Client: How does a small helical binder grip a surface that mixes acidic side chains, which favor water, with aromatic and aliphatic ones, which favor burial? The target is a PAZ domain-containing protein from Caenorhabditis, and I have a 64-residue minibinder.

Target sequence: MSLRDHLRLYHGNWMRKTDELNNLFYSRPPVTFTVYPEEEEVTGRPGILEEYIWNVRTKDPETGEMIRLTEYFRVKYGYKIKHNDEFPIFLDDNTSVLYPPEVLYVHDLGPHDHEFPNPFTIVV

Starting binder: QRPLTFPELLVNRTIEIAEQTDDPASPRRQLRFLKRLLRDNGDALSPEFREFVREFVARAEAAQ

Predicted starting complex, target first:
Amino acid sequence: MSLRDHLRLYHGNWMRKTDELNNLFYSRPPVTFTVYPEEEEVTGRPGILEEYIWNVRTKDPETGEMIRLTEYFRVKYGYKIKHNDEFPIFLDDNTSVLYPPEVLYVHDLGPHDHEFPNPFTIVV
Amino acid sequence: QRPLTFPELLVNRTIEIAEQTDDPASPRRQLRFLKRLLRDNGDALSPEFREFVREFVARAEAAQ
Repeated sequence: MSLRDHLRLYHGNWMRKTDELNNLFYSRPPVTFTVYPEEEEVTGRPGILEEYIWNVRTKDPETGEMIRLTEYFRVKYGYKIKHNDEFPIFLDDNTSVLYPPEVLYVHDLGPHDHEFPNPFTIVV
Repeated sequence: QRPLTFPELLVNRTIEIAEQTDDPASPRRQLRFLKRLLRDNGDALSPEFREFVREFVARAEAAQ
């Protein structure tokens, strides 16, 4: 289940309550995500940045330059972001790199876990 | 320099968006966000960082 799916399932109109969610995320331990399509693992406290995905830039790790987030996913991964009218996510360990919520999969959440009161279960 | 707090990281990213965007509506959204953060969570910023944000907001409003 992606972070996007968790936000919609447990928080509804999550883009209207970004302050509340950012405070929640910061109060909790770091979360490990799998980033699709390359299945890279990243770990950090997520933060929601209040600007649309189609309108933000991310750091290209190869050049160090800021590139449009949609262009980065298209060029590097051949992936068209499906929900570019939503807000991107940063992790507190490297805030220059942004992710659409649809590509972040919570490492410890299985597709069959529907009694999940907190979408960011701590991995031991 | 000391590590930034999470609200301070969020402010830095917001300012970068406002400075880098081609969308003429984006700077106004980001300015509204920064004013809300100062009002509601300003004490989560260091005094130096809060003053920087206040000056940025004032400059941005004067340029309107």

Consultant: It has to cover the greasy parts while leaving polar groups with partners. Here the binder's first helix lies across the target's Tyr26, Leu49, Phe90 and Asp92, while its second faces the target's Asp19, Glu50 and Glu51. All the structures and binding outcomes I describe are computed, and none is measured.

Client: Would the Q30N mutant be a stronger or a weaker candidate?

Consultant: Neither; it is predicted to be equivalent. Gln30, on the second helix, hydrogen-bonds to the target's Glu51 and the backbone of Glu50. The shorter asparagine only grazes them, so those bonds seem to matter little. The parent sequence keeps Gln30.

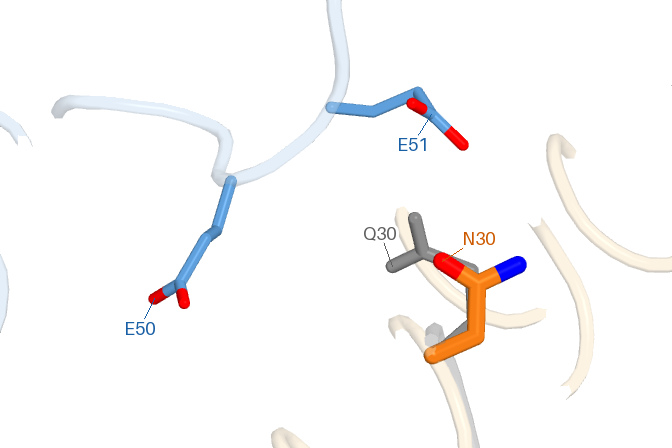
Q30N beside the target's Glu50 and Glu51, with the old side chain gray, the new one orange and target residues blue. In every panel, a dashed line is a polar contact in that particular model; the text follows the consensus of the predictions, so the two can differ.

Client: How does L9K change affinity?

Consultant: It is predicted to raise it greatly. Leu9, on the first helix, rests against the target's Asp92 and Thr95. Lysine keeps that contact and adds a hydrogen bond to the Asp92 backbone, and its positive charge plausibly suits the acidic loop. The binder's Arg13 also reaches the target's Phe90, and its Arg29 bonds to the Glu50 backbone. This becomes the parent sequence.

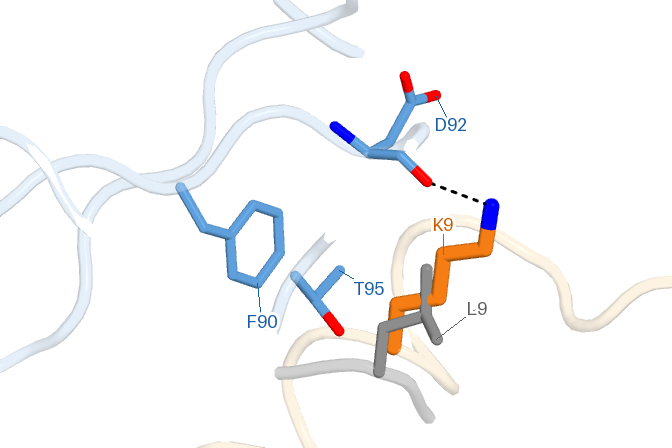
L9K with the target's Phe90, Asp92 and Thr95.

Client: If we swap in K9R, does the binder hold on any differently?

Consultant: Yes, in the model it loses much of its hold. Arginine keeps the backbone bond but no longer nestles against the target's Asp92, and the binder's Arg29 loses its backbone bond. Charge alone is apparently not enough, and lysine's slimmer tip may fit better. Lys9 stays.

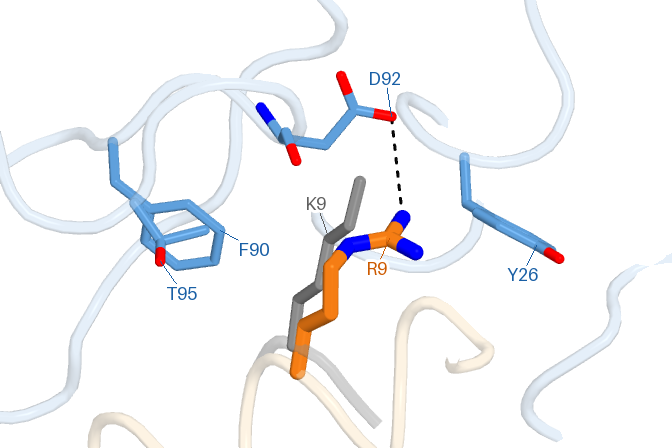
K9R near the target's Phe90, Asp92 and Thr95.

Client: Does P7K+R29Y show enhanced affinity over the parent sequence?

Consultant: No, predicted affinity is diminished. On the first helix, Lys7 trades proline's contact with the target's Tyr26 for a hydrogen bond to Asn23. On the second, Tyr29 finds no lasting partner, whereas arginine engages the target's Glu50, Glu51 and Tyr52. Losing the Glu51 salt bridge is a plausible cost, but the substitutions cannot be separated. Neither is kept.

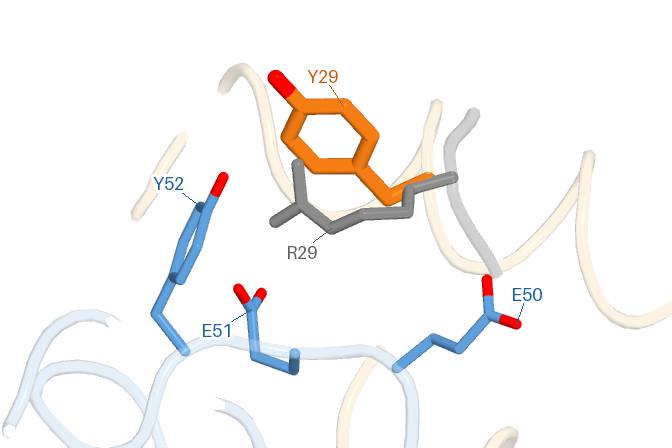
R29Y with the target's Glu50, Glu51 and Tyr52.

Client: Evaluate L10F: better binder, worse binder, or equivalent?

Consultant: A far worse binder, by prediction. Leu10, on the first helix, sits against the target's Asn22 and Phe90. Phenylalanine additionally reaches Gly47 and Leu49, but the binder's Phe6 loses the target's Arg45 and Pro46, and its Pro7 leaves Tyr26. The larger ring seems to dislodge its neighbors, so Leu10 remains.

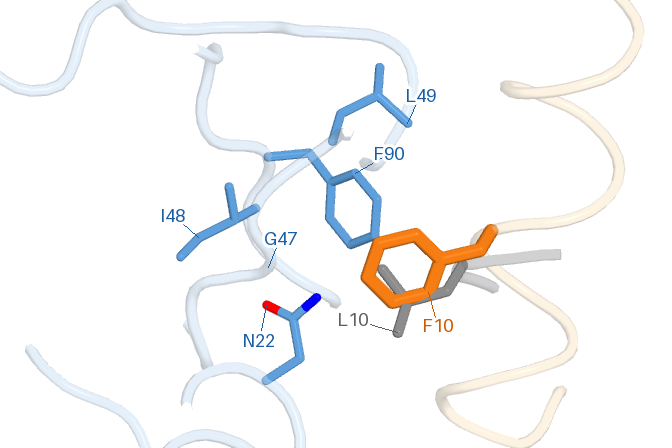
L10F among the target's Asn22, Gly47, Leu49 and Phe90.

Client: Does T14I+N41D lose affinity?

Consultant: Yes, the predicted loss is large, and the model cannot place this mutant reliably. In the parent sequence, Thr14 on the first helix only brushes the target's Leu49, and Asn41 on the second brushes Asn23. Such light contacts do not explain the result. Both substitutions are dropped.

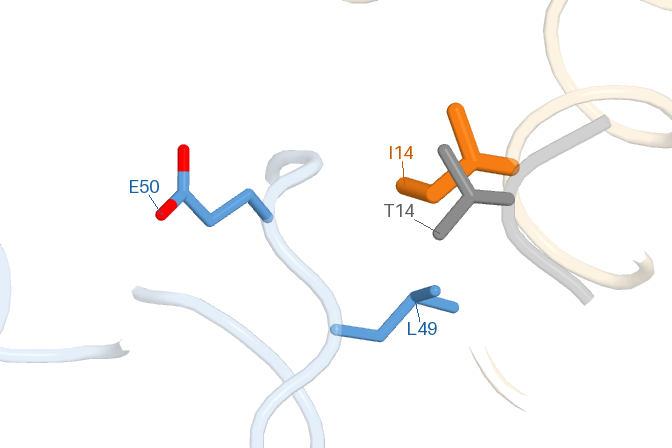
T14I near the target's Leu49 and Glu50.

Client: Would F6H+P7R be a stronger or a weaker candidate?

Consultant: Weaker, the prediction suggests. Phe6, early in the first helix, fills a site bounded by the target's Asn22, Tyr26, Arg45, Pro46, Gly47, Phe90 and Asp92. Histidine bonds to the Pro46 backbone but gives up Asn22, Gly47 and Phe90. Arg7 keeps the Tyr26 contact and bonds to the target's Asn23. The new hydrogen bonds may not repay the lost burial. The parent sequence stands.

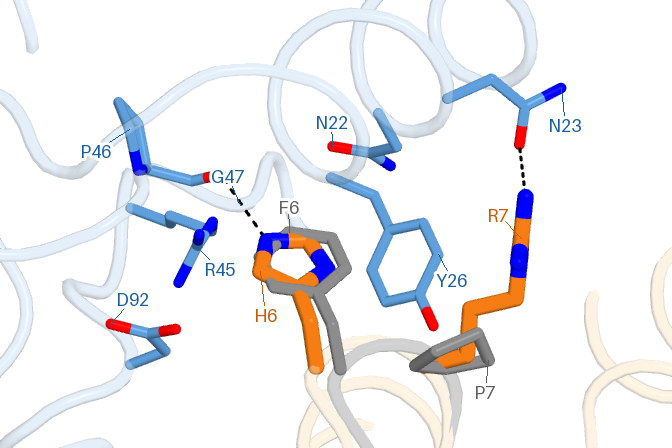
F6H+P7R with the target's Asn23, Tyr26, Arg45, Pro46 and Asp92.

Client: How does P7N+L10N change affinity?

Consultant: It is expected to lower it sharply, and no trustworthy bound arrangement emerges. Small polar amides replace the nonpolar side chains covering the target's Tyr26 and Phe90. That probably removes useful burial, though either substitution could be responsible. Neither goes forward.

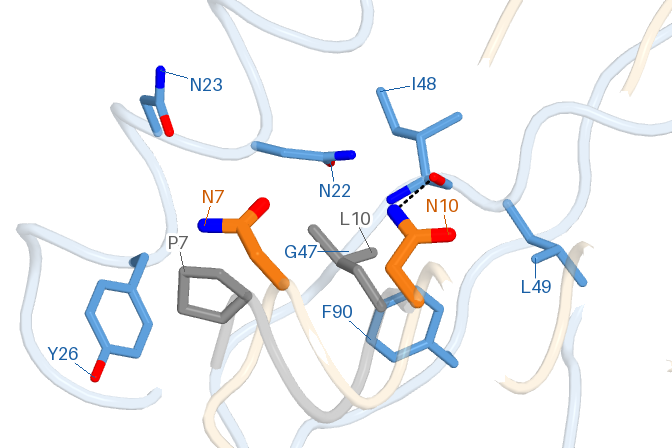
P7N+L10N near the target's Asn22, Tyr26 and Phe90.

Client: With F6E swapped in, does the binder hold on any differently?

Consultant: Yes, its modelled hold is far weaker. The binder shifts, and Glu6 lies outside phenylalanine's site, against the target's Asp93, Asn94 and Thr95, hydrogen-bonding to the last. The binder's Lys9 loses Asp92 as well. A carboxylate is likely too costly to bury where the ring sits. Phe6 stays.

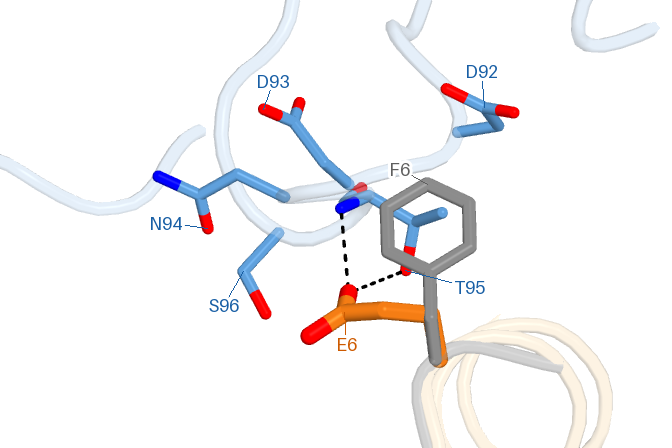
F6E by the target's Asp93, Asn94 and Thr95, with the old binder laid onto the new pose.

Client: Does K9Y show enhanced affinity?

Consultant: No, the computed affinity is greatly diminished, and the binder's placement becomes uncertain. Tyrosine puts a rigid, neutral ring where flexible lysine meets the target's Asp92 and Thr95. Since arginine also fares badly, I infer that this spot dislikes broad side chains. We keep lysine.

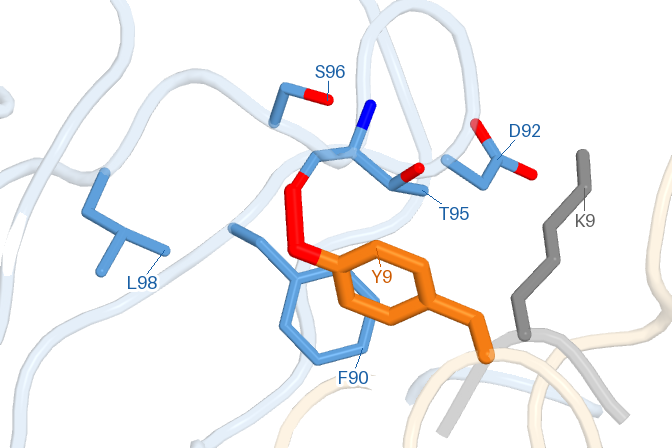
K9Y near the target's Asp92, Thr95 and Leu98.

Client: Evaluate N12A+V53A: better, worse, or equivalent?

Consultant: A better binder, as predicted. Position 12 on the first helix and position 53 on the third make no persistent target contact, before or after. The binder's Arg13 even loses the target's Leu98 and the Arg57 backbone, so contacts do not explain the gain. Alanine favors helices and might steady the fold, but that is conjecture. Both substitutions enter the parent sequence.

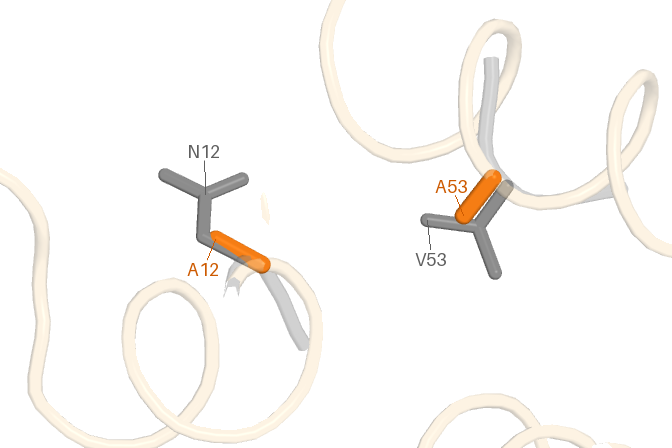
N12A+V53A, with no target residue close enough to be drawn.

Client: Does D23P+R36N lose affinity?

Consultant: Yes, a great deal, according to the model. Asp23, in the loop between the first two helices, touches the target's Trp54 and lies near the like-charged Glu51; proline merely skims Asn55. On the second helix, Arg36 forms salt bridges with the target's Asp19 and Glu50, while asparagine offers just a hydrogen bond to Asp19. Lost charge pairing and a reshaped loop could both contribute. Neither substitution is retained.

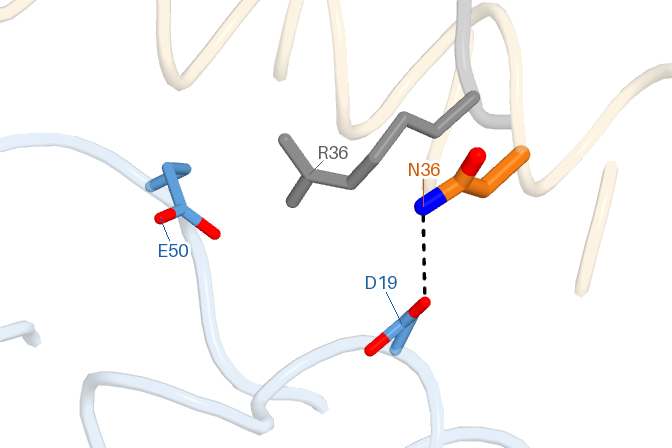
R36N with the target's Asp19 and Glu50.

Client: Would D23Y+P27L be a stronger or a weaker candidate?

Consultant: Stronger, the prediction indicates. Tyr23 lies against the target's Trp54 and Asn55, with no negative charge to repel Glu51. Position 27 has no lasting target contact either way, although leucine may suit the second helix better than proline. The binder's Arg29 gains contact with the target's Glu50 and Phe87, while its Thr21 and Asp22 lose their links to Asn55 and Arg68. The pair shares the credit and joins the parent sequence.

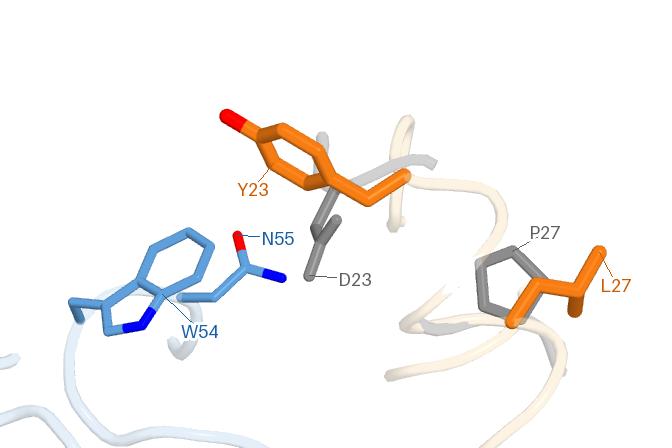
D23Y+P27L with the target's Trp54 and Asn55.

Client: How does I17S+F33P change affinity?

Consultant: It is predicted to lower it substantially. Ile17, on the first helix, contacts the target's Leu49 and Glu51, whereas serine reaches only Leu49. Pro33 still touches the target's Glu50, as phenylalanine does, but the binder's Arg29 loses that residue. Proline may distort the second helix, and serine buries less surface. Both are set aside.

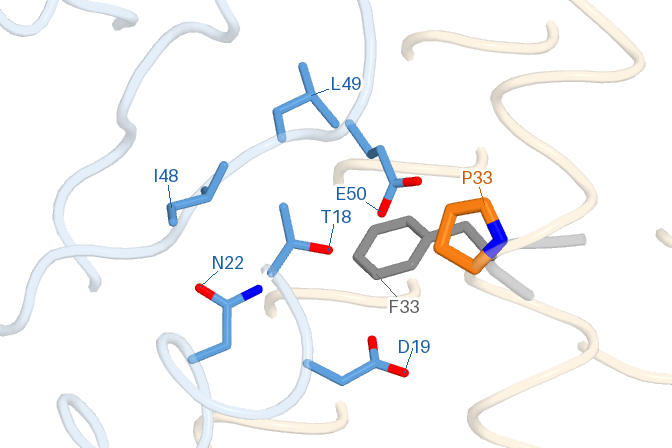
F33P near the target's Asp19, Leu49 and Glu50.

Client: If we swap in N41L, is the hold any different?

Consultant: Not really; the modelled hold is about the same. Asparagine skirts the target's Asn23, and leucine skirts Asn23 and Tyr26. This position seems too peripheral for added hydrophobic surface to pay. Asn41 stays.

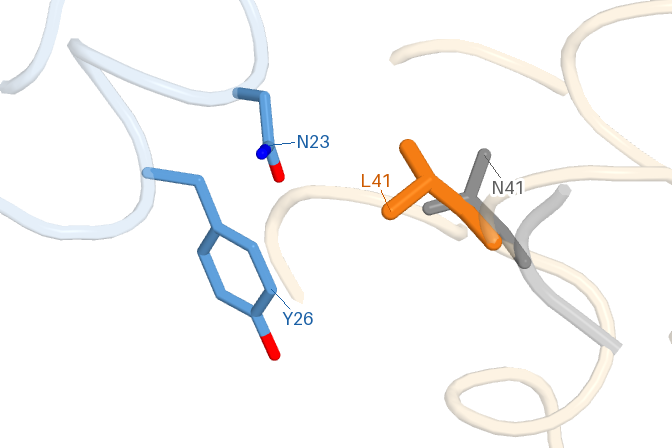
N41L beside the target's Asn23 and Tyr26.

Client: Does T5V+L10Q show enhanced affinity?

Consultant: No, it is predicted to be much diminished, with no dependable placement on the target. Thr5, just before the first helix, hardly meets the target's Tyr26, while Leu10 covers Phe90. I suspect the polar glutamine, echoing the mutant with asparagine there, but neither is tested alone. The parent sequence is unchanged.

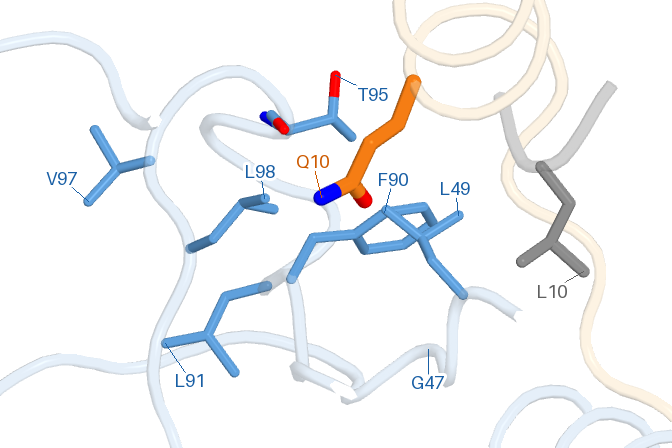
L10Q near the target's Gly47, Leu49 and Phe90, with the mutant laid onto the earlier design's pose.

Client: Evaluate I17L+R36E: better, worse, or equivalent?

Consultant: A worse binder, in the model. Leu17 preserves isoleucine's contacts with the target's Leu49 and Glu51. Glu36 replaces the salt bridges with like charges near Asp19 and Glu50, which looks like the main cost. The binder's Arg32 picks up a salt bridge to Glu50, perhaps softening the loss. Neither substitution is adopted.

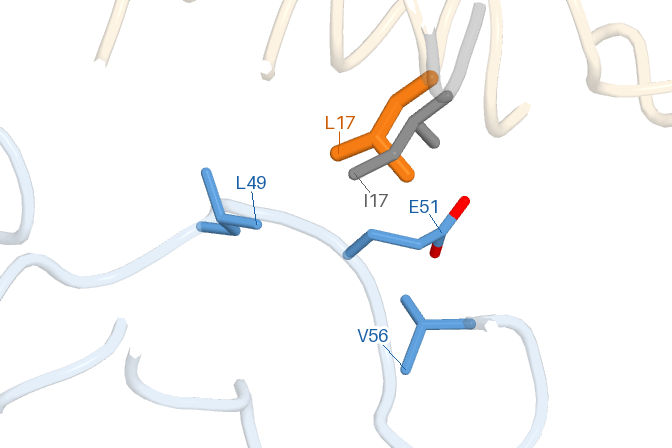
I17L with the target's Leu49, Glu51 and Val56.

Client: Does F6W lose affinity?

Consultant: Yes, the expected loss is large. Tryptophan still meets the target's Tyr26, Phe90 and Asp92 but loses Asn22, Arg45, Pro46 and Gly47. The larger ring apparently cannot seat as phenylalanine does, so Phe6 is kept.

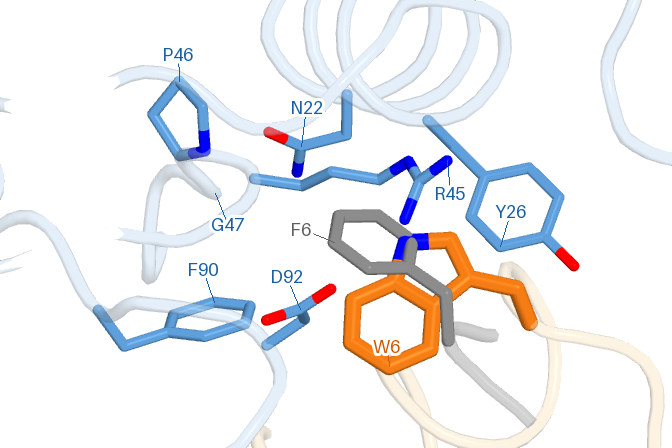
F6W among the target's Tyr26, Arg45, Pro46, Phe90 and Asp92.

Client: Which design comes out best overall?

Consultant: The one carrying L9K+N12A+D23Y+P27L+V53A, which is predicted to bind far better than the start, with a confidently modelled interface.

Final binder: QRPLTFPEKLVARTIEIAEQTDYPASLRRQLRFLKRLLRDNGDALSPEFREFAREFVARAEAAQ

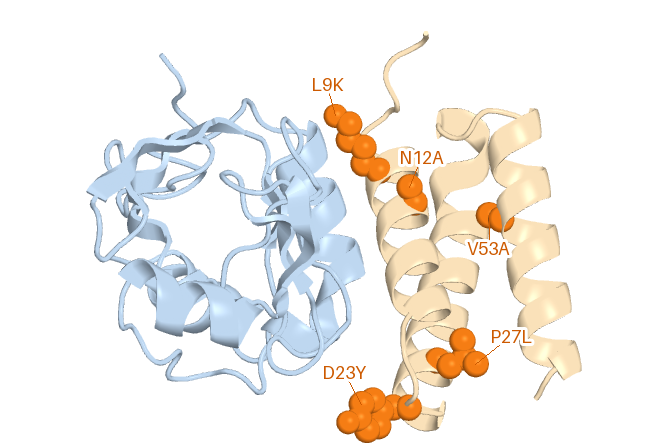
The whole final complex, with the target pale blue, the binder pale orange and side chains that differ from the start as orange spheres.

Client: What does this target want from a binder?

Consultant: The predictions favor a closely fitted first helix: phenylalanine at 6 between the target's Tyr26 and Phe90, leucine at 10 against Phe90, and lysine at 9 reaching the Asp92 backbone. The binder's Arg13 and Ile17 cover the target's Leu49 throughout the improved designs. On the second helix, arginines at 29 and 36 are favored opposite the target's Asp19, Glu50 and Glu51, as is tyrosine at loop position 23 beside Trp54, though that evidence comes from paired substitutions. The binder's positions 30 and 41 each tolerate the one substitution tried alone.

The predictions argue against bulkier side chains at 6, 9 or 10, polar ones at 6 or 10, an acid at 36 and, less certainly, proline at 33. They favor matching size and charge over simply adding contacts.